# A minibinder for a Bet v I/major latex protein from Solanoideae

The target, a Bet v I/major latex protein domain-containing protein: MGVKGKLIASVEVKCGGHSVHDIFHKKTHHIANISPSKIQHFEIHEGETVKVGSVVNWKYNDDGKDKVAKQVIEAVDPQTKSITWKVIAGDLLELYNSFTIITSCDHQWTTWTFVYEKKTEDIPEPLVLLGFVLHVTKDIEGHLLK

The starting binder, 73 residues long: SLRQLRAFLDTLFKLLDSQDGHFFDRNDPDYAAHYARLQELRKRYEAAPEDDEAVHRRYQKAGEAFLRQFTIN

Predicted starting complex, target first:
């Protein structure tokens, strides 16, 4: 029926992984100004920073088409400096039964983990979205090194 | 769609060419041979007309087989 999958990628960031984490954790609303061609809008339903139970909305463009995602934050782990974003609505759920994203860091690395279930075997692996998050990560690095 | 196939392949090639990322298990003893074969198919993909859907689908299938074998899990 559905097809489970997982992708992991790490990229070295000269600003340090903790600095990228701080953007995603506490300065998330800055990302639309840092990477405007990729992220057009970010909105959090309550409060100013991402925490467990937060509901967030993104407007983004990963392949030339404007898309939306609504996510709930399932975890914020201070030991691994990680955030777990579960997709609960939006364009990704047209192709996937479930989609969870984990942003984490270690020293000079940012790691992205996708855990998902494709609706059918014919659905492509989410490689375009992986390239997208790596691109946004490098834009954040460039911003922080200015 | 052909747009989605092209986006997939373009992203795959960017990741294959990347030098500052860690995405593929390049230490797998079978990696070098499969990488070389995929790069050979890439030459054919780049030479094909942009609207040749059959070539894009063939290369997508080859790329997905490569991903299943060599992505880090």
């Amino acid at each position: 029926m559905g097809v489970k999958g997982k992708l992991i990628a790490s990229v070295e960031v000269k600003c340090g992984g903790h600095s990228v984490h701080d953007i995603f954790h506490k300065k998330t609303h800055h990302i639309a100004n840092i990477s405007p061609s990729k992220i057009q809008h970010f909105e959090i339903h309550e409060g100013e920073t991402v925490k467990v139970g937060s509901v967030v909305n993104w407007k983004y463009n990963d392949d030339g088409k404007d898309k939306v995602a609504k996510q709930v934050i399932e975890a914020v782990d201070p030991q691994t400096k990680s955030i777990t974003w579960k997709v609960i609505a939006g364009d990704l759920l047209e192709l996937y039964n479930s989609f969870t994203i984990i942003t984490s860091c270690d020293h000079q690395w940012t790691t992205w983990t996708f855990v998902y279930e494709k609706k059918t075997e014919d659905i492509p692996e989410p490689l375009v979205l992986l390239g997208f998050v790596l691109h946004v990560t490098k834009d954040i690095e460039g911003h922080l090194l200015k | 769609s052909l747009r989605q196939l092209r986006a997939f392949l373009d992203t795959l090639f960017k990741l294959l060419d990347s030098q500052d990322g860690h995405f593929f298990d390049r230490n797998d003893p079978d990696y070098a041979a499969h990488y070389a074969r995929l790069q050979e198919l890439r030459k054919r993909y780049e030479a094909a007309p942009e609207d040749d859907e059959a070539v894009h689908r063939r290369y997508q299938k080859a790329g997905e087989a490569f991903l299943r074998q060599f992505t880090i899990n």

The site spans a target strand, K6 to E12, and a helix bearing L127, V128, L134 and K138, with loop residues D63, D122, P124 and E125 nearby. Initially, binder F8, T11, L12 and L15 in helix 1 and L67 in helix 3 gather around target L127, while a binder loop runs along the strand. All structures and effects on binding here are computed rather than measured.

Step 1. D20A is predicted to weaken affinity greatly. Binder D20, in the loop, forms a salt bridge with target K138 and a backbone hydrogen bond with target E12. With alanine, the binder cannot be placed reliably. Alanine retains the backbone groups, so the lost charge or an altered loop shape may be responsible.

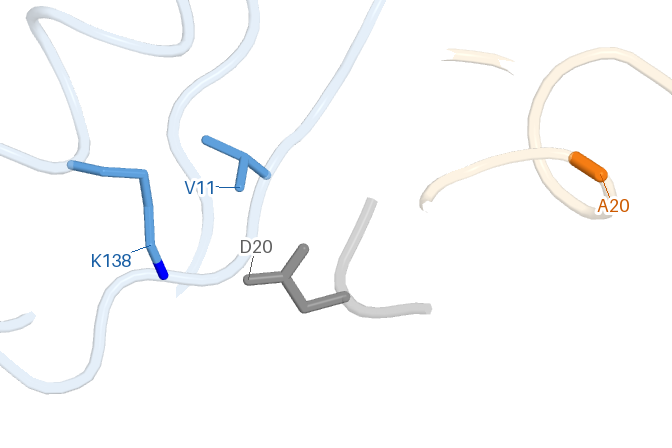
D20A on the earlier pose, with the old side chain gray, the new one orange, and target V11 and K138 blue. The close-ups each come from a single predicted structure, whose polar contacts are dashed; the description keeps to bonds found in a majority of the models.

Step 2. For Q4R, the predicted result is a gain in binding over the starting design. Binder Q4, in helix 1, has no consistent partner, whereas arginine rests against target L95, probably using its long hydrocarbon stem. Binder R3 loses its hydrogen bond to the target D63 backbone. Q4R is carried forward.

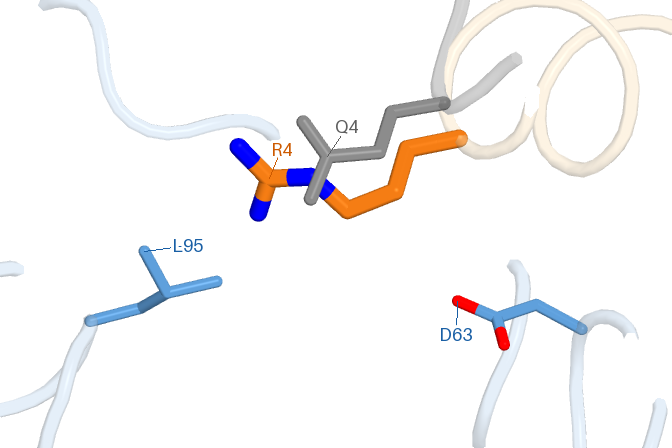
Q4R with target D63 and L95.

Step 3. Together, F23E and T71M sharply lower predicted affinity. Binder loop residue F23 lies against target L7, A9, L127 and L130, while binder T71 only grazes target L7. The variant has no dependable bound arrangement. A charge among those nonpolar residues is a likely cause, though neither substitution is tested alone.

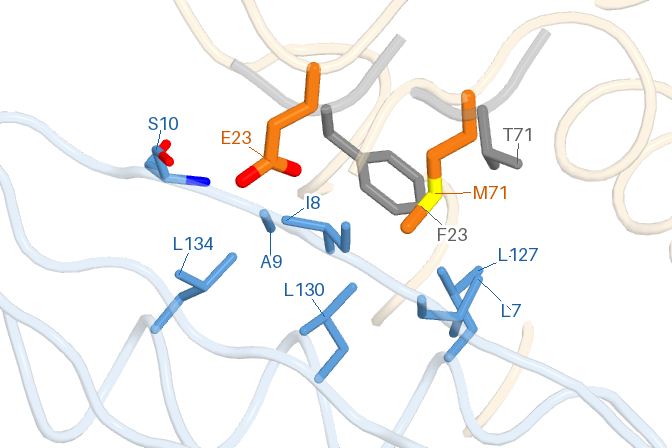
F23E and T71M on the earlier pose, with target L7, A9, L127 and L130.

Step 4. With E64K and N73D, the complex is expected to form far less readily. Binder E64, in helix 3, hydrogen-bonds to the backbone of target E125 despite their like charges, and the binder's terminal N73 brushes target K6 and I8. Lysine might seem a better match for glutamate, yet the variant finds no clear placement. Either substitution could be responsible.

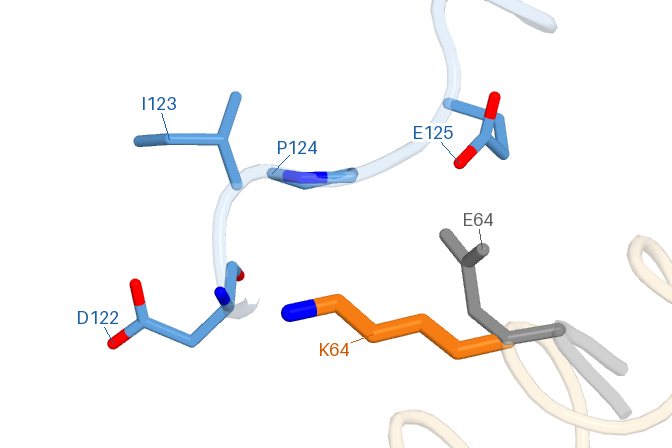
E64K on the earlier pose, with target D122, P124 and E125.

Step 5. The takeaway for R3M with A7I is that predicted binding deteriorates severely. In helix 1, binder R3 now forms a salt bridge with target D63, and binder A7 fits against target D63 and V128. Methionine removes a charge and isoleucine adds bulk, and either might explain why the variant's position on the target is uncertain.

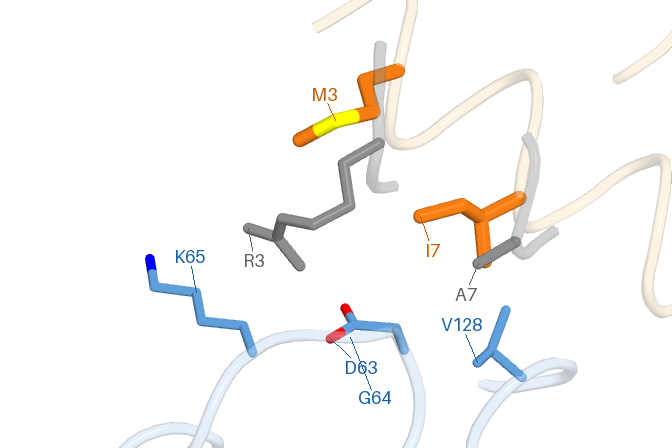
R3M and A7I with target D63, K65 and V128.

Step 6. Under E64G and I72P, the modelled interface becomes much stronger. Glycine barely reaches target E125, giving up a hydrogen bond but removing a close pair of negative charges, and binder R68 gains a salt bridge to that glutamate. Binder loop residue 72 skims target I8 as before. Binder F8 and F23 gain target P124 and L134, respectively, while binder R3 and A7 lose some packing and D20 loses its salt bridge. Relieved repulsion without lysine's bulk may help, as may proline stiffening the tail. Both substitutions are carried forward, with the credit undivided.

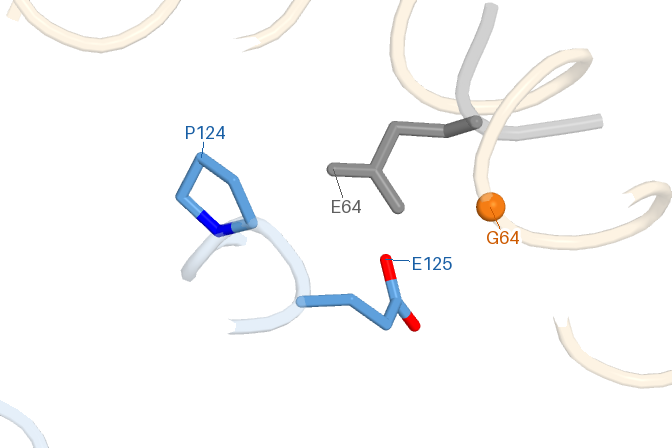
E64G with target P124 and E125.

Step 7. T71W, in the binder's tail, greatly weakens predicted affinity. Threonine contacts target L7 and I8; tryptophan adds target A9, L127 and L130 and a hydrogen bond to the I8 backbone. Binder D20 regains its contacts, but binder R68 loses its salt bridge and binder Q60 leaves target P124. Accommodating the large ring may displace helix 3.

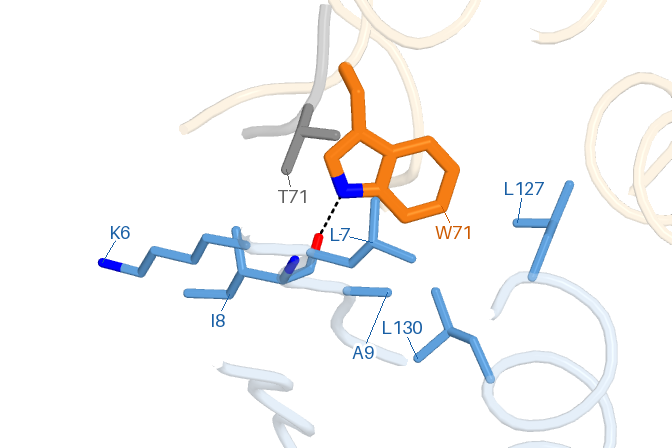
T71W with target L7, I8, A9, L127 and L130.

Step 8. For L5F with R57S, computed binding shows a large loss relative to the best design so far. Binder L5 in helix 1 and R57 in helix 3 only brush target P124 and D122, respectively, yet the variant cannot be positioned with confidence. Such light contacts do not explain the loss.

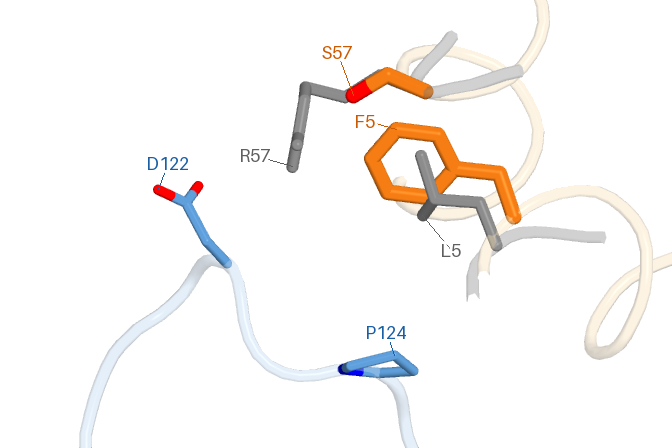
L5F and R57S with target D122 and P124.

Step 9. Here is what H22S does to this binder: it lowers predicted affinity steeply. Binder H22 pairs its backbone with that of target S10, and with serine no reliable complex emerges. Serine could make the same bond, so the histidine side chain may help shape the loop.

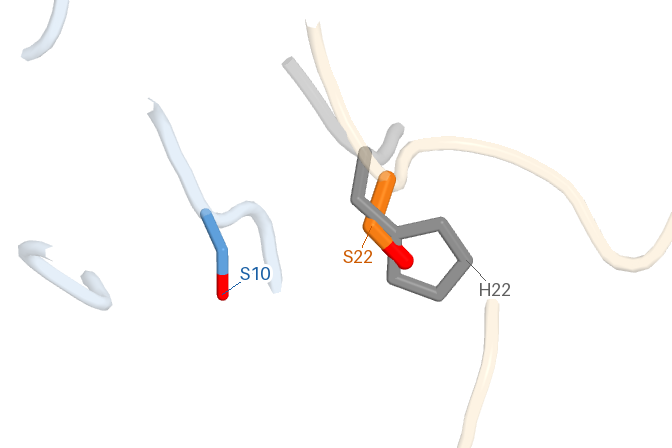
H22S with target S10.

Step 10. With F23Y, the complex is predicted to form about as readily. Either ring in the binder loop sits against target A9 and L134, suggesting room for the added hydroxyl. Extra contacts from binder R3, D20 and R68 bring no clear benefit, and phenylalanine stays.

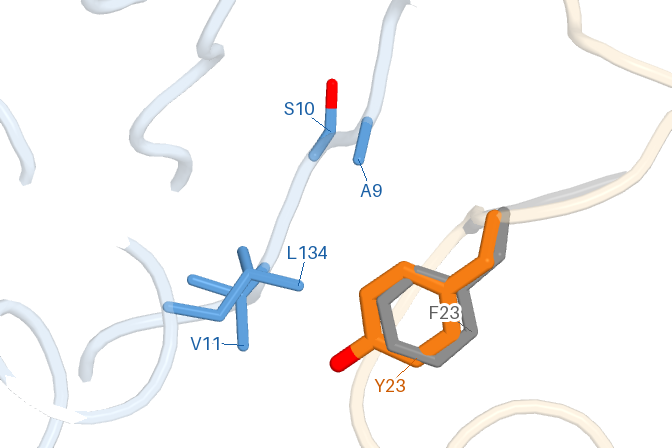
F23Y with target A9 and L134.

Step 11. The takeaway for H34G is that predicted binding improves. Neither residue at this position in binder helix 2 contacts the target consistently, although binder L67 and R68 now settle against target E125. The effect is presumably indirect, perhaps an adjustment between the helices. H34G is carried forward.

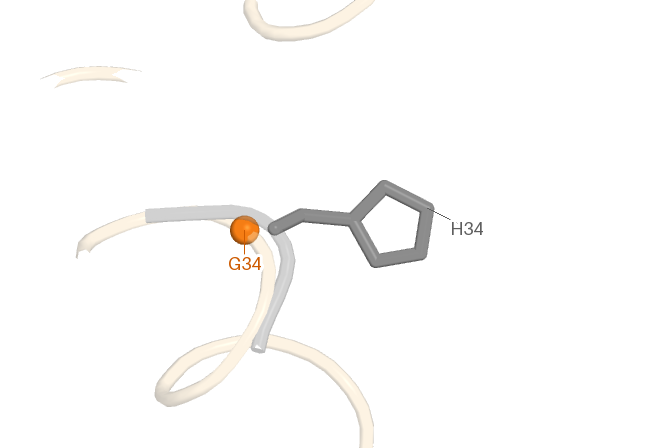
H34G, with no target residue close enough to draw.

Step 12. Under G21M, the modelled interface becomes much weaker. Binder G21 lightly touches target S10, V11 and W109, whereas methionine lodges against target V11 and L134. Binder F23 moves from target L134 to I8 and L127, and binder R68 loses its packing against target E125. Methionine may crowd out the ring, or the loop may need glycine's backbone freedom.

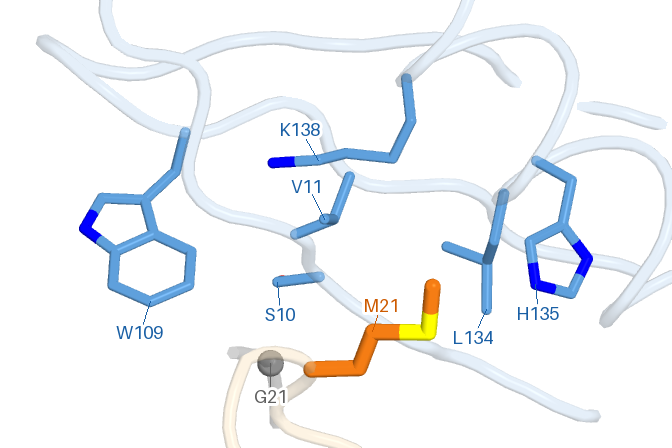
G21M with target S10, V11, W109 and L134.

Step 13. F23L is predicted to weaken affinity greatly. Leucine keeps target A9 but misses L134, and binder R4, L67 and R68 also lose contacts. With tyrosine tolerated and the glutamate variant faring poorly, this loop position seems to need the reach and flat face of an aromatic ring.

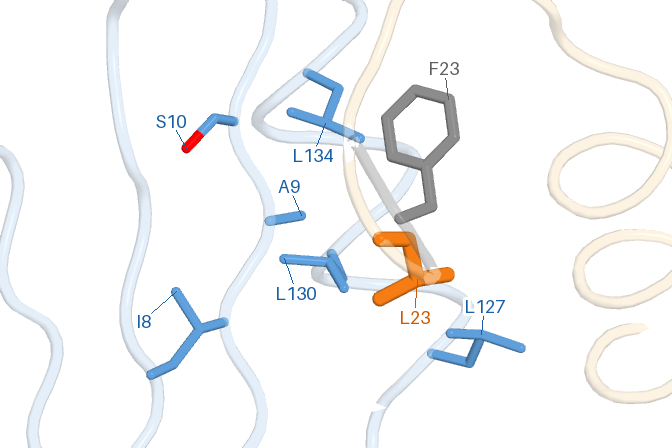
F23L with target A9, L127, L130 and L134.

Step 14. For H22L, the result is a loss in predicted binding relative to the best design so far. Leucine trades the backbone bond with target S10 for contact with target L127. Binder G21 now pairs with target S10 and binder F23 with target I8, suggesting that the loop slips by one residue. Binder F23 loses target A9 and L134, and binder R4 loses target L95.

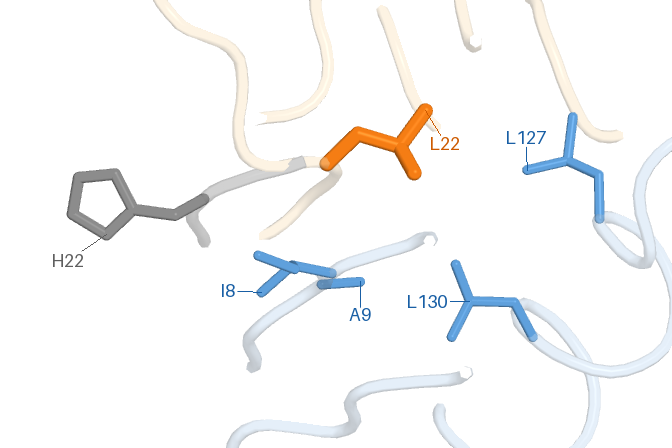
H22L with target I8, A9, L127 and L130, the old binder laid onto the new pose.

Step 15. Here is what L15I does: it sharply lowers predicted affinity. Both side chains reach target L127 from binder helix 1, and the only contact lost is the packing of binder R68 against target E125. That hardly explains so large a drop; isoleucine's branch near the backbone may suit the helix less well.

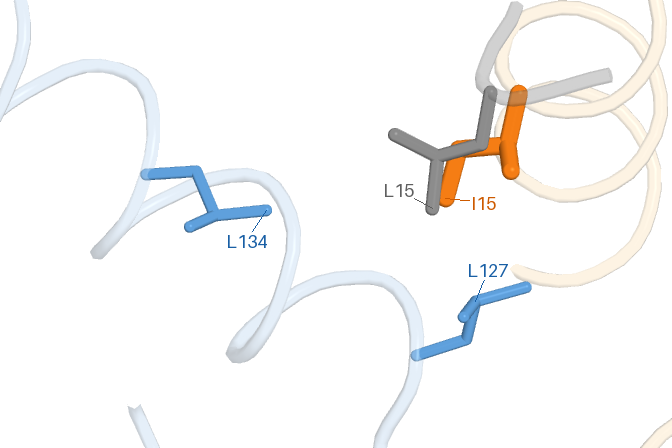
L15I with target L127 and L134.

Step 16. With K61F, the complex is expected to form far less readily. Binder K61, in helix 3, makes a salt bridge with target D122. Phenylalanine cannot supply that charge, which plausibly explains why the variant has no well-defined binding mode.

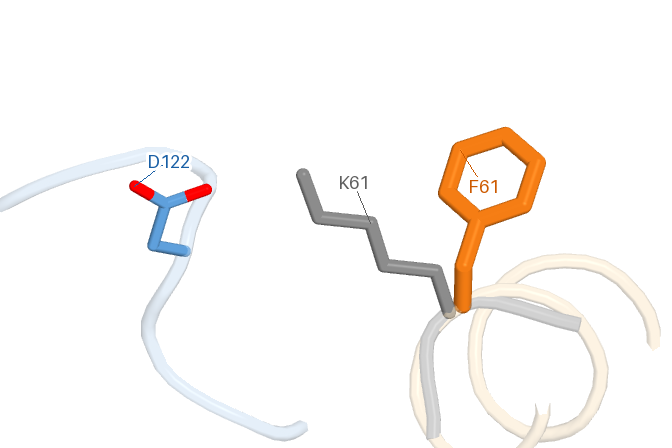
K61F on the earlier pose, with target D122.

The best design overall carries Q4R, H34G, E64G and I72P, and is predicted to bind far better than the start, with a confidently modelled interface: SLRRLRAFLDTLFKLLDSQDGHFFDRNDPDYAAGYARLQELRKRYEAAPEDDEAVHRRYQKAGGAFLRQFTPN

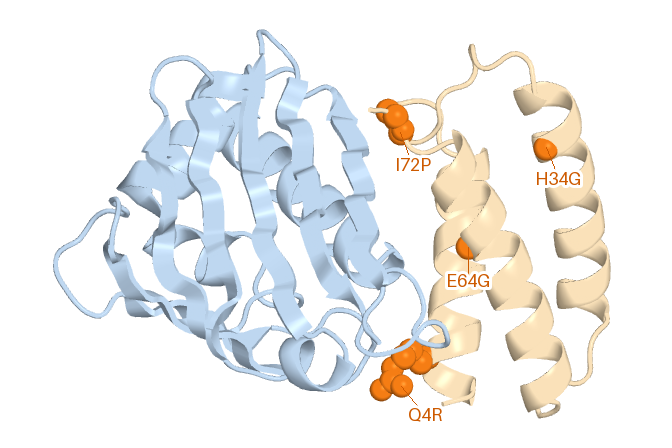
The final complex, with the target pale blue, the binder pale orange and the side chains that differ from the start as orange spheres.

The predictions favor a largely nonpolar cluster around target L127, supplied by binder F8, T11, L12, L15 and L67, with leucine preferred over isoleucine at 15. Along the target strand, they favor a binder loop with aspartate at 20, glycine at 21, histidine at 22 pairing its backbone with target S10, and an aromatic ring at 23 spanning target A9 and L134.

Around this core, they favor positive charges facing the target's acidic loops: binder R3, K61 and R68 meet target D63, D122 and E125, respectively. They also favor a long arginine at binder position 4 reaching target L95, glycine at 34, and G64 together with P72. The changes they disfavor include removing those positive charges, replacing the ring at 23 with a smaller or acidic side chain, and adding bulk at 21 or 71, even when that bulk makes new contacts.